The target, a LysM domain-containing protein from Pseudomonadota: MNIELLQPKPFDLVSSTIMLAGNAVAFEGTLSVSVSEGHDEITGFVTVGSTSIRQFQGTIAIPSDAAFQLSRLFVTVSDDTAGGGESPPPMVTVPVIYGPMILPDYVGFRNYTVQRGDSLSAIANRFYNDRSLFRVIQQANAHLVEDPNVIFPGQVLRIPVAD

The starting design, a minibinder of 81 residues: GEMREKLLKWLKELLATMEEYKEMGKDEDGPNYPGLPVLLRRYNGKAAEILEEGFEEAENIDDAIEASKKAIEALEEAIAQ

The predicted pose of the binder on its target:
């Protein structure tokens, strides 16, 4: 209700920089972030709405010396300062797969600046040689692209890549 | 070769994670933001197609699990050759 996490989605393959995006409100506009597989933990925060639900985006970086023992991580976002101790704070937990642990040179995305006359399908064809993969690009940019037929020159899209 | 085995490991980790999530009483239709089909296409087009179509068509976690199992089989067959 107070926290809707739109990225990452469950089972996403994530890189060392994990995008967090969604709609939320939290005490003093601060949403706590935790990334853990049960043994090691990385923490951070993102800025969200303070009095009403607002769209947010942010990132959390996994340092190169993280000591994860499993590639399955849980990404948790929570309003852990709002509780007051009587009930658990609002939170959302999403499982993801940490790509660099399996594919050490996995980077996740290339940036592409939308040009005049572009469509998502044409961009998909350029990067994947397959126009039907426009949905891969749309889903990677859900915070910018709600209607796959509506993109604007100058937008910077994240294009999922293999290497 | 080596990359196919790493991708097989990734597919198996994904499957195990989905099965863990299902056992927790959760339901999802699989990843909608990965480069996994794009990544697999470079090494096995059959596995990539299975996974791409399977995740797109999945309506629940069981469908996503089935698609993952089929993609694993295709990649294992390719590695064995």
């Amino acid at each position: 209700m107070n926290i809707e996490l739109l990225q990452p989605k469950p089972f996403d393959l994530v890189s060392s920089t994990i995008m967090l995006a969604g709609n939320a409100v939290a005490f003093e506009g601060t949403l706590s972030v935790s990334v853990s597989e049960g043994h090691d933990e990385i923490t951070g925060f993102v800025t969200v709405g303070s009095t009403s639900i607002r769209q947010f985006q942010g990132t959390i970086a996994i340092p190169s010396d993280a000591a994860f023992q499993l590639s399955r991580l849980f990404v948790t976002v929570s309003d852990d300062t709002a509780g007051g101790g009587e009930s658990p704070p609002p939170m959302v937990t999403v499982p993801v797969i940490y790509g660099p642990m399996i594919l050490p040179d996995y980077v996740g995305f290339r940036n592409y600046t939308v040009q005049r006359g572009d469509s998502l399908s044409a961009i998909a064809n350029r990067f994947y040689n397959d126009r039907s993969l426009f949905r891969v690009i749309q889903q990677a940019n859900a915070h910018l692209v709600e209607d796959p037929n509506v993109i604007f020159p100058g937008q910077v899209l994240r294009i999922p890549v293999a290497d | 070769g080596e990359m196919r085995e790493k991708l097989l490991k990734w597919l198996k980790e994904l499957l195990a994670t989905m099965e863990e999530y299902k056992e927790m009483g959760k339901d999802e239709d699989g990843p909608n933001y990965p480069g996994l089909p794009v990544l697999l296409r470079r090494y096995n087009g059959k596995a990539a197609e299975i996974l791409e179509e399977g995740f797109e068509e999945a309506e629940n976690i069981d469908d996503a699990i089935e698609a993952s199992k089929k993609a694993i089989e295709a990649l294992e067959e390719a590695i064995a050759q």

The site centred on a hydrophobic stretch of the target, running from Phe11 and Leu13 in a loop, across Pro95 and Ile97 in a strand, to Ile102 and Leu103. The binder laid its first helix along this surface, pairing its Glu20 with target Arg72 and its Glu13 with target Ser71. The following loop met target Lys9 through Asp12, and the second helix reached target Tyr128 and Ala162. Every structure and outcome described here was computed, not measured.

The starting sequence served as the working design, and the first mutations were tyrosine in place of Leu14 and tryptophan in place of Arg41. Leu14, in the first helix, had rested against target Phe11, while Arg41, in the second, had grazed target Leu133. The pair underperformed severely in silico. No reliable binding pose emerged, so crowding of target Phe11 by the larger tyrosine was only one possible explanation.

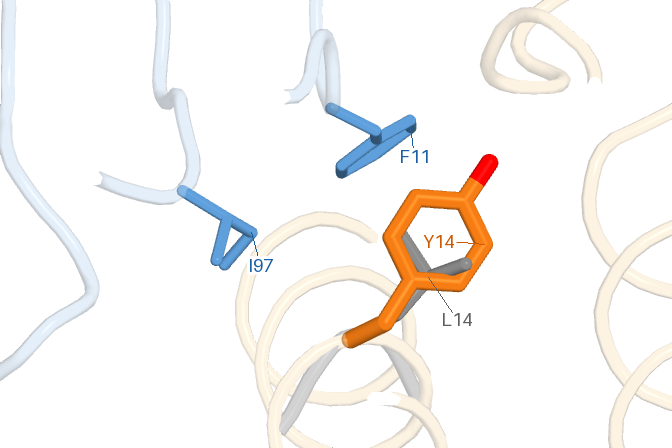
Tyrosine in place of Leu14, overlaid on the earlier pose near target Phe11 and Ile97, with the old side chain gray, the new one orange and target residues blue. Only one of the repeated predictions is pictured each time, with dashes for its possible hydrogen bonds; the text follows the consensus of the predictions, so the two can differ.

The next design again had tyrosine in place of Leu14, beside target Phe11, now with alanine in place of Arg41, near target Leu133. It was expected to be a far weaker binder than the working design, and its placement was uncertain. Small and large residues at binder position 41 had fared alike, casting suspicion on the shared tyrosine or on the loss of arginine.

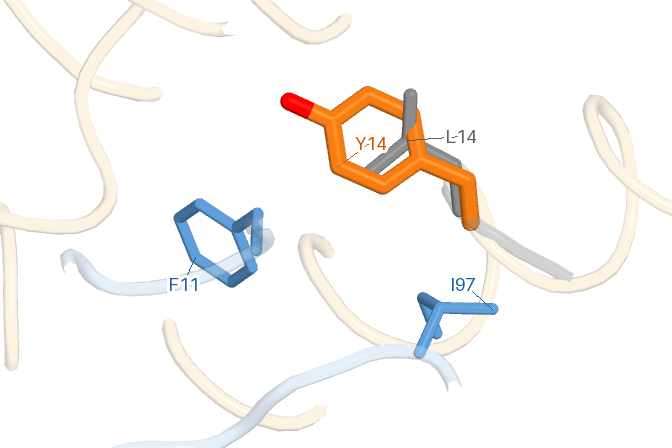
Tyrosine in place of Leu14, superimposed on the earlier pose with target Phe11 and Ile97.

Lysine in place of Trp10 was paired with tyrosine in place of Pro34. The tryptophan had covered target Leu13 and Ile102 from the first helix, and the proline had brushed target Val136 from the start of the second. Together the mutations were predicted to destabilize the complex greatly. There was no trustworthy pose to inspect, but a charge in a hydrophobic patch was a plausible cost, since burial strips away its water.

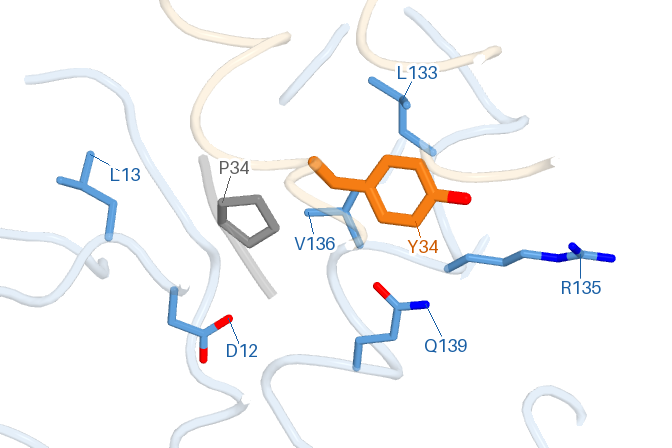
Tyrosine in place of Pro34, overlaid on the earlier pose near target Asp12, Val136 and Gln139.

Another design carried serine in place of Asn32, a loop residue lying against target Lys9, and tryptophan in place of Glu52, a third-helix residue with no consistent target contact. In silico it performed about as well as the working design, which was retained. Ser32 only skimmed target Lys9 and Gln139, Trp52 settled against target Leu133 and Val136, and binder Arg41 gained a salt bridge to target Asp130. Gains and losses may have cancelled.

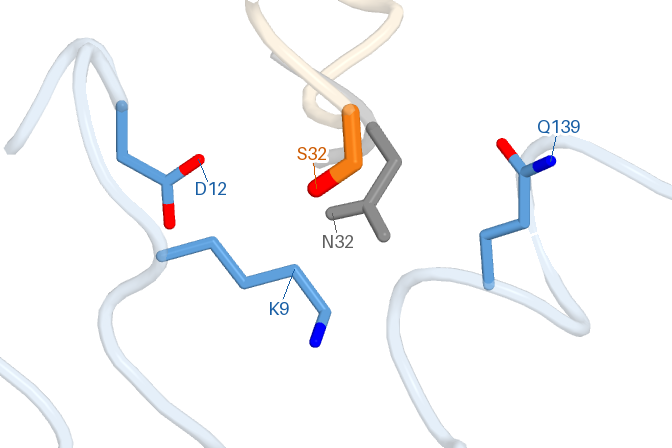
Serine in place of Asn32, with target Lys9, Asp12 and Gln139.

In the binder's loop came methionine in place of Glu28 and methionine in place of Tyr33. The glutamate had touched target Pro10 and Phe11, and the tyrosine target Asp12 and Pro160. Predicted binding was essentially unchanged, and neither mutation was kept. Met28 still met target Phe11, Met33 made only glancing contacts, and binder Pro31 lost target Phe11. The tyrosine's packing therefore seemed dispensable.

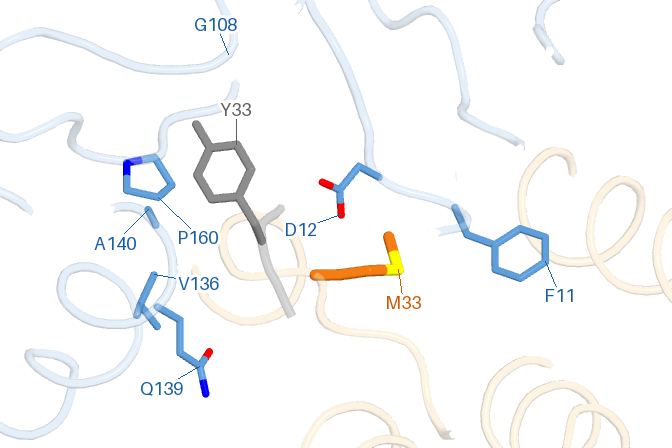
Methionine in place of Tyr33, with target residues including Phe11, Asp12 and Pro160.

Tyrosine in place of Leu14 was next combined with isoleucine in place of Glu52. Of the old residues, only the leucine had a steady partner, target Phe11. This design underperformed by a wide margin in silico and yielded no dependable pose. Binder Arg41 was intact this time, strengthening the inference that tyrosine fitted poorly at position 14, although it was never tested alone.

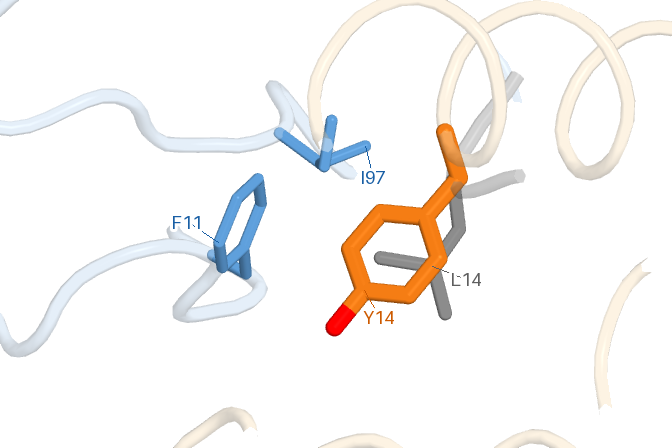
Tyrosine in place of Leu14, beside target Phe11 and Ile97.

The first helix then received leucine in place of Trp10 and aspartate in place of Tyr21. Trp10 had contacted target Leu13 and Ile102, and Tyr21 target Phe11 and Pro95. The result was expected to be a weaker binder. Leu10 kept both partners, while Asp21 retained target Phe11, lost Pro95 and formed a salt bridge to Arg72. Binder Leu14 also lost target Phe11. The new charge pair probably could not repay the lost packing, though either mutation could have contributed.

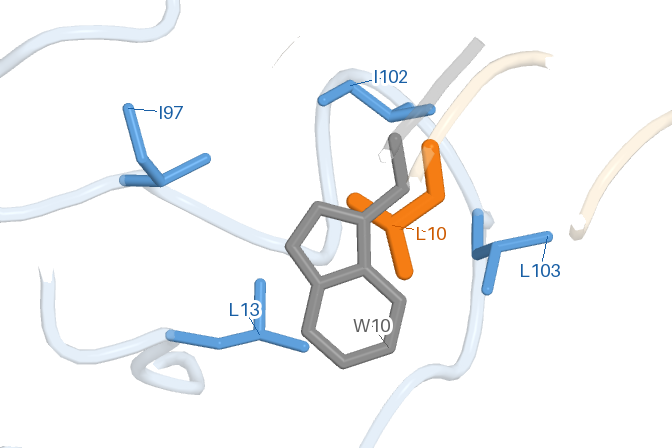
Leucine in place of Trp10, with target Leu13, Ile97, Ile102 and Leu103.

Lysine in place of Tyr21 came with arginine in place of Ile61, in the fourth helix. Both old residues had leaned on target Phe11, and the tyrosine on target Pro95 too. Strong destabilization of the complex was predicted, with no clear pose. Two positive charges were likely poor substitutes for the largely nonpolar surroundings of that target ring.

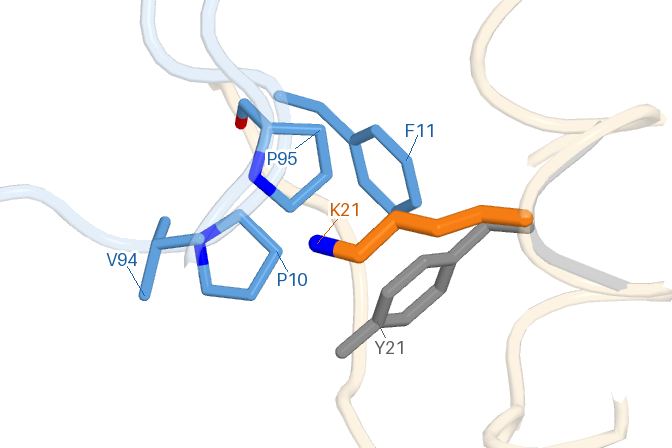
Lysine in place of Tyr21, overlaid on the earlier pose near target Pro10, Phe11 and Pro95.

A single mutation put lysine in place of Tyr33, the loop residue that had lain against target Asp12 and Pro160. It outperformed the start in silico and became the working design. Lys33 itself only brushed target Pro10 and Phe11, but the pose shifted. Binder Lys6 gained a hydrogen bond to the backbone of target Asp163, binder Glu13 reached target Ile97, and binder Tyr21 met target Phe74, while several loop contacts disappeared. The benefit may have come from removing the ring and letting the binder resettle.

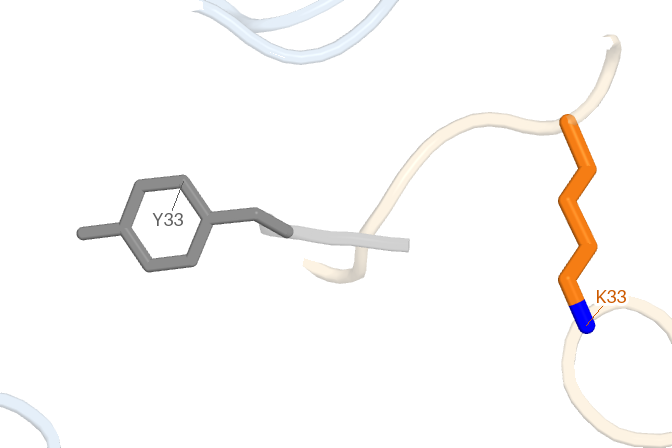
Lysine in place of Tyr33, with the old binder superimposed on the new pose.

Serine in place of Lys33 followed, replacing the side chain that had lightly touched target Pro10 and Phe11. Weaker binding was expected, so the lysine stayed. Ser33 hydrogen-bonded to the backbone of target Phe11, and the pose moved again. Binder Trp10 gained target Ile102 and Leu103, but binder Lys6 lost its bond to target Asp163 and binder Lys26 left target Phe74. With this first helix, the rearrangement apparently cost more than it returned.

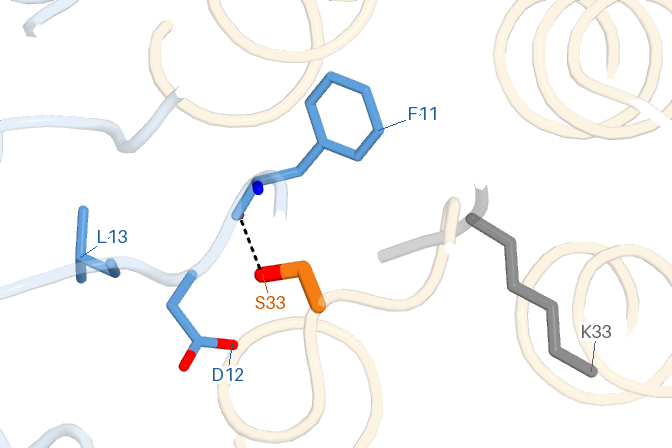
Serine in place of Lys33 near target Phe11, Asp12 and Leu13, with the old binder overlaid on the new pose.

Early in the first helix came tyrosine in place of Lys6. The lysine had lain on target Leu103, formed a salt bridge with target Asp105 and hydrogen-bonded to the backbone of target Asp163. The mutation was predicted to destabilize the complex. Tyr6 rested on target Leu103 and Pro104 but made neither polar interaction, suggesting that a positive charge suited this acidic edge better.

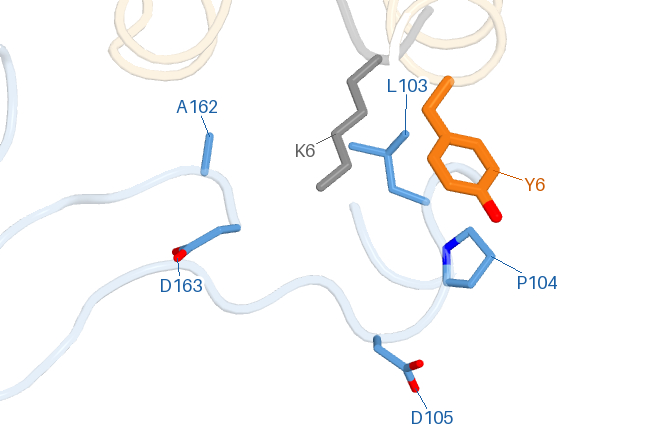
Tyrosine in place of Lys6, with target Leu103, Pro104, Asp105 and Asp163.

Glutamine in place of Glu20 was joined by arginine in place of Lys33. Glu20 had formed the salt bridge to target Arg72, and Lys33 had skimmed target Pro10 and Phe11. In silico, this design heavily underperformed the working design. It could not be placed with confidence. Neutralizing the partner of target Arg72 was a reasonable suspect, but its effect could not be separated from that of the loop mutation.

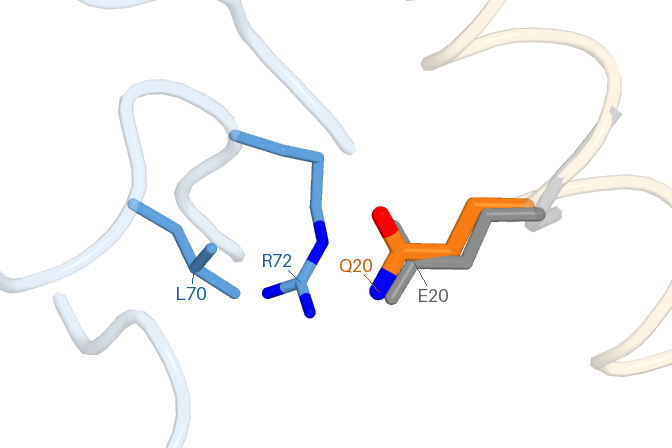
Glutamine in place of Glu20, overlaid on the earlier pose near target Leu70 and Arg72.

Two charges were reversed, with glutamate in place of Lys26 and aspartate in place of Arg41. The loop lysine had rested on target Phe74, and the arginine had just reached target Leu133. A much weaker binder was expected, and no credible pose was found. Repulsion between binder Asp41 and target Asp130 was conceivable, but there were no contacts to confirm it.

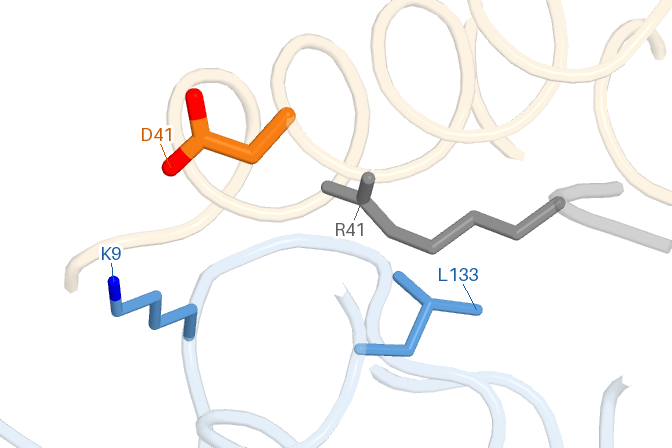
Aspartate in place of Arg41, superimposed on the earlier pose with target Lys9 and Leu133.

Isoleucine in place of Trp10 was then combined with serine in place of Lys33. In the working design, Trp10 lay against target Leu13 and Lys33 grazed target Pro10 and Phe11. The pair was predicted to stabilize the complex, and both mutations were carried forward. In a shifted pose, Ile10 contacted target Leu13, Ile102 and Leu103, and Ser33 hydrogen-bonded to the backbone of target Phe11 and Leu13, although binder Lys6 lost target Asp163. Because serine alone had underperformed, isoleucine made the difference in this background. Its smaller hydrophobic side chain perhaps let the helix and loop seat well together.

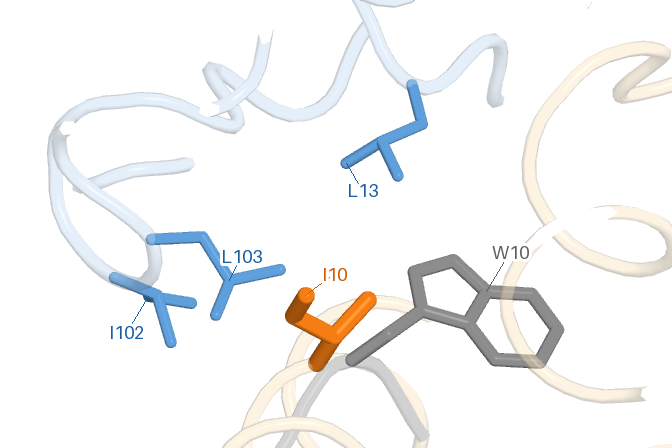
Isoleucine in place of Trp10, with target Leu13, Ile102 and Leu103.

Arginine in place of Ile10 was tested with leucine in place of Ile61. Ile10 had sat among target Leu13, Ile102 and Leu103, and Ile61 against target Phe11. The design underperformed drastically in silico, leaving its pose unresolved. As with the earlier lysine at binder position 10, a charge facing hydrophobic residues seemed the likelier cause, though the leucine could not be cleared.

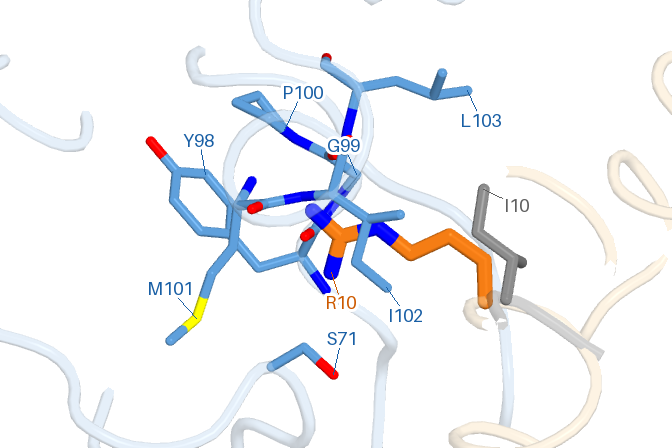
Arginine in place of Ile10, overlaid on the earlier pose near target Ser71, Ile102 and Leu103.

Aspartate in place of Gly30, in the loop, was paired with isoleucine in place of Pro37, in the second helix. Neither old residue had touched the target consistently. This was expected to be a far stronger binder, and it became the working design. Asp30 formed a salt bridge with target Lys9, while Ile37 only brushed target Val136. The backbone of binder Asn32 gained hydrogen bonds to the backbone of target Pro10 and Asp12, and binder Tyr21 picked up target Phe74. The charge pair, a less flexible loop and a more regular helix could all have helped, but neither mutation was tested separately.

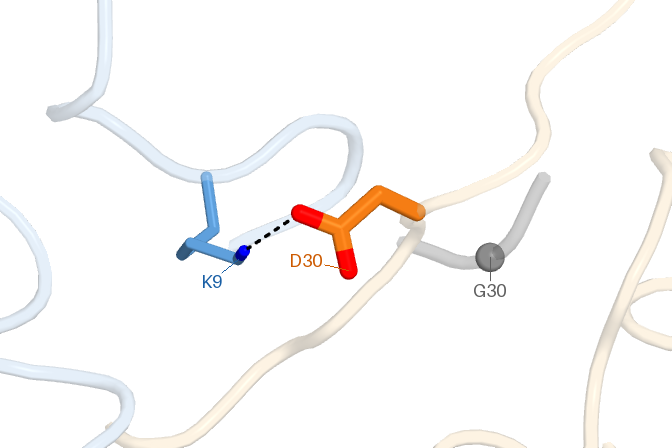
Aspartate in place of Gly30 beside target Lys9, with the old binder overlaid on the new pose.

That design was the best overall and far outperformed the start in silico. It carried Ile10, Asp30, Ser33 and Ile37: GEMREKLLKILKELLATMEEYKEMGKDEDDPNSPGLIVLLRRYNGKAAEILEEGFEEAENIDDAIEASKKAIEALEEAIAQ

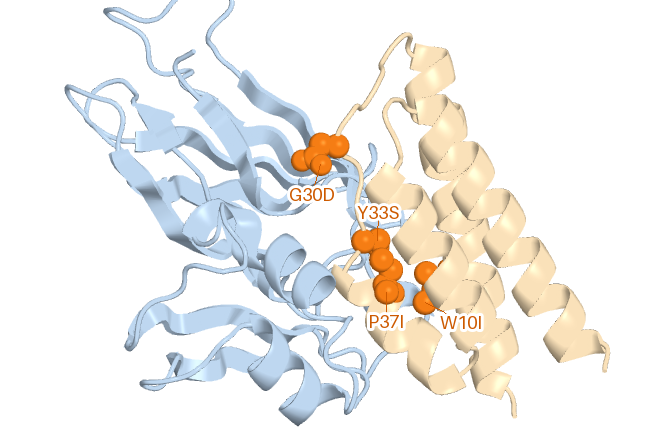
The final complex, with the target pale blue, the binder pale orange and side chains that differ from the start as orange spheres.

Against this target, the predictions favored a hydrophobic face on the first helix. Binder Ile10, accompanied by Ser33, suited target Leu13, Ile102 and Leu103, while binder Leu14, Thr17, Met18 and Tyr21, with Ile61 from the fourth helix, surrounded target Phe11. The best design bordered this core with complementary charges: binder Glu20, Asp30, Arg41 and Glu56 paired with target Arg72, Lys9, Asp130 and Arg135, respectively. Lysine was preferred to tyrosine at binder position 6. The favored loop hydrogen-bonded to the target backbone from Pro10 to Leu13 through binder Asn32 and Ser33, although that serine was disfavored while Trp10 remained.

The predictions argued against charged residues at binder positions 10, 21 and 61, tyrosine at 14, and giving up the charges at 20 and 41, though each of these warnings came from paired mutations. Extra contacts alone were not enough, and every predicted improvement came with changes in how other binder residues met the target.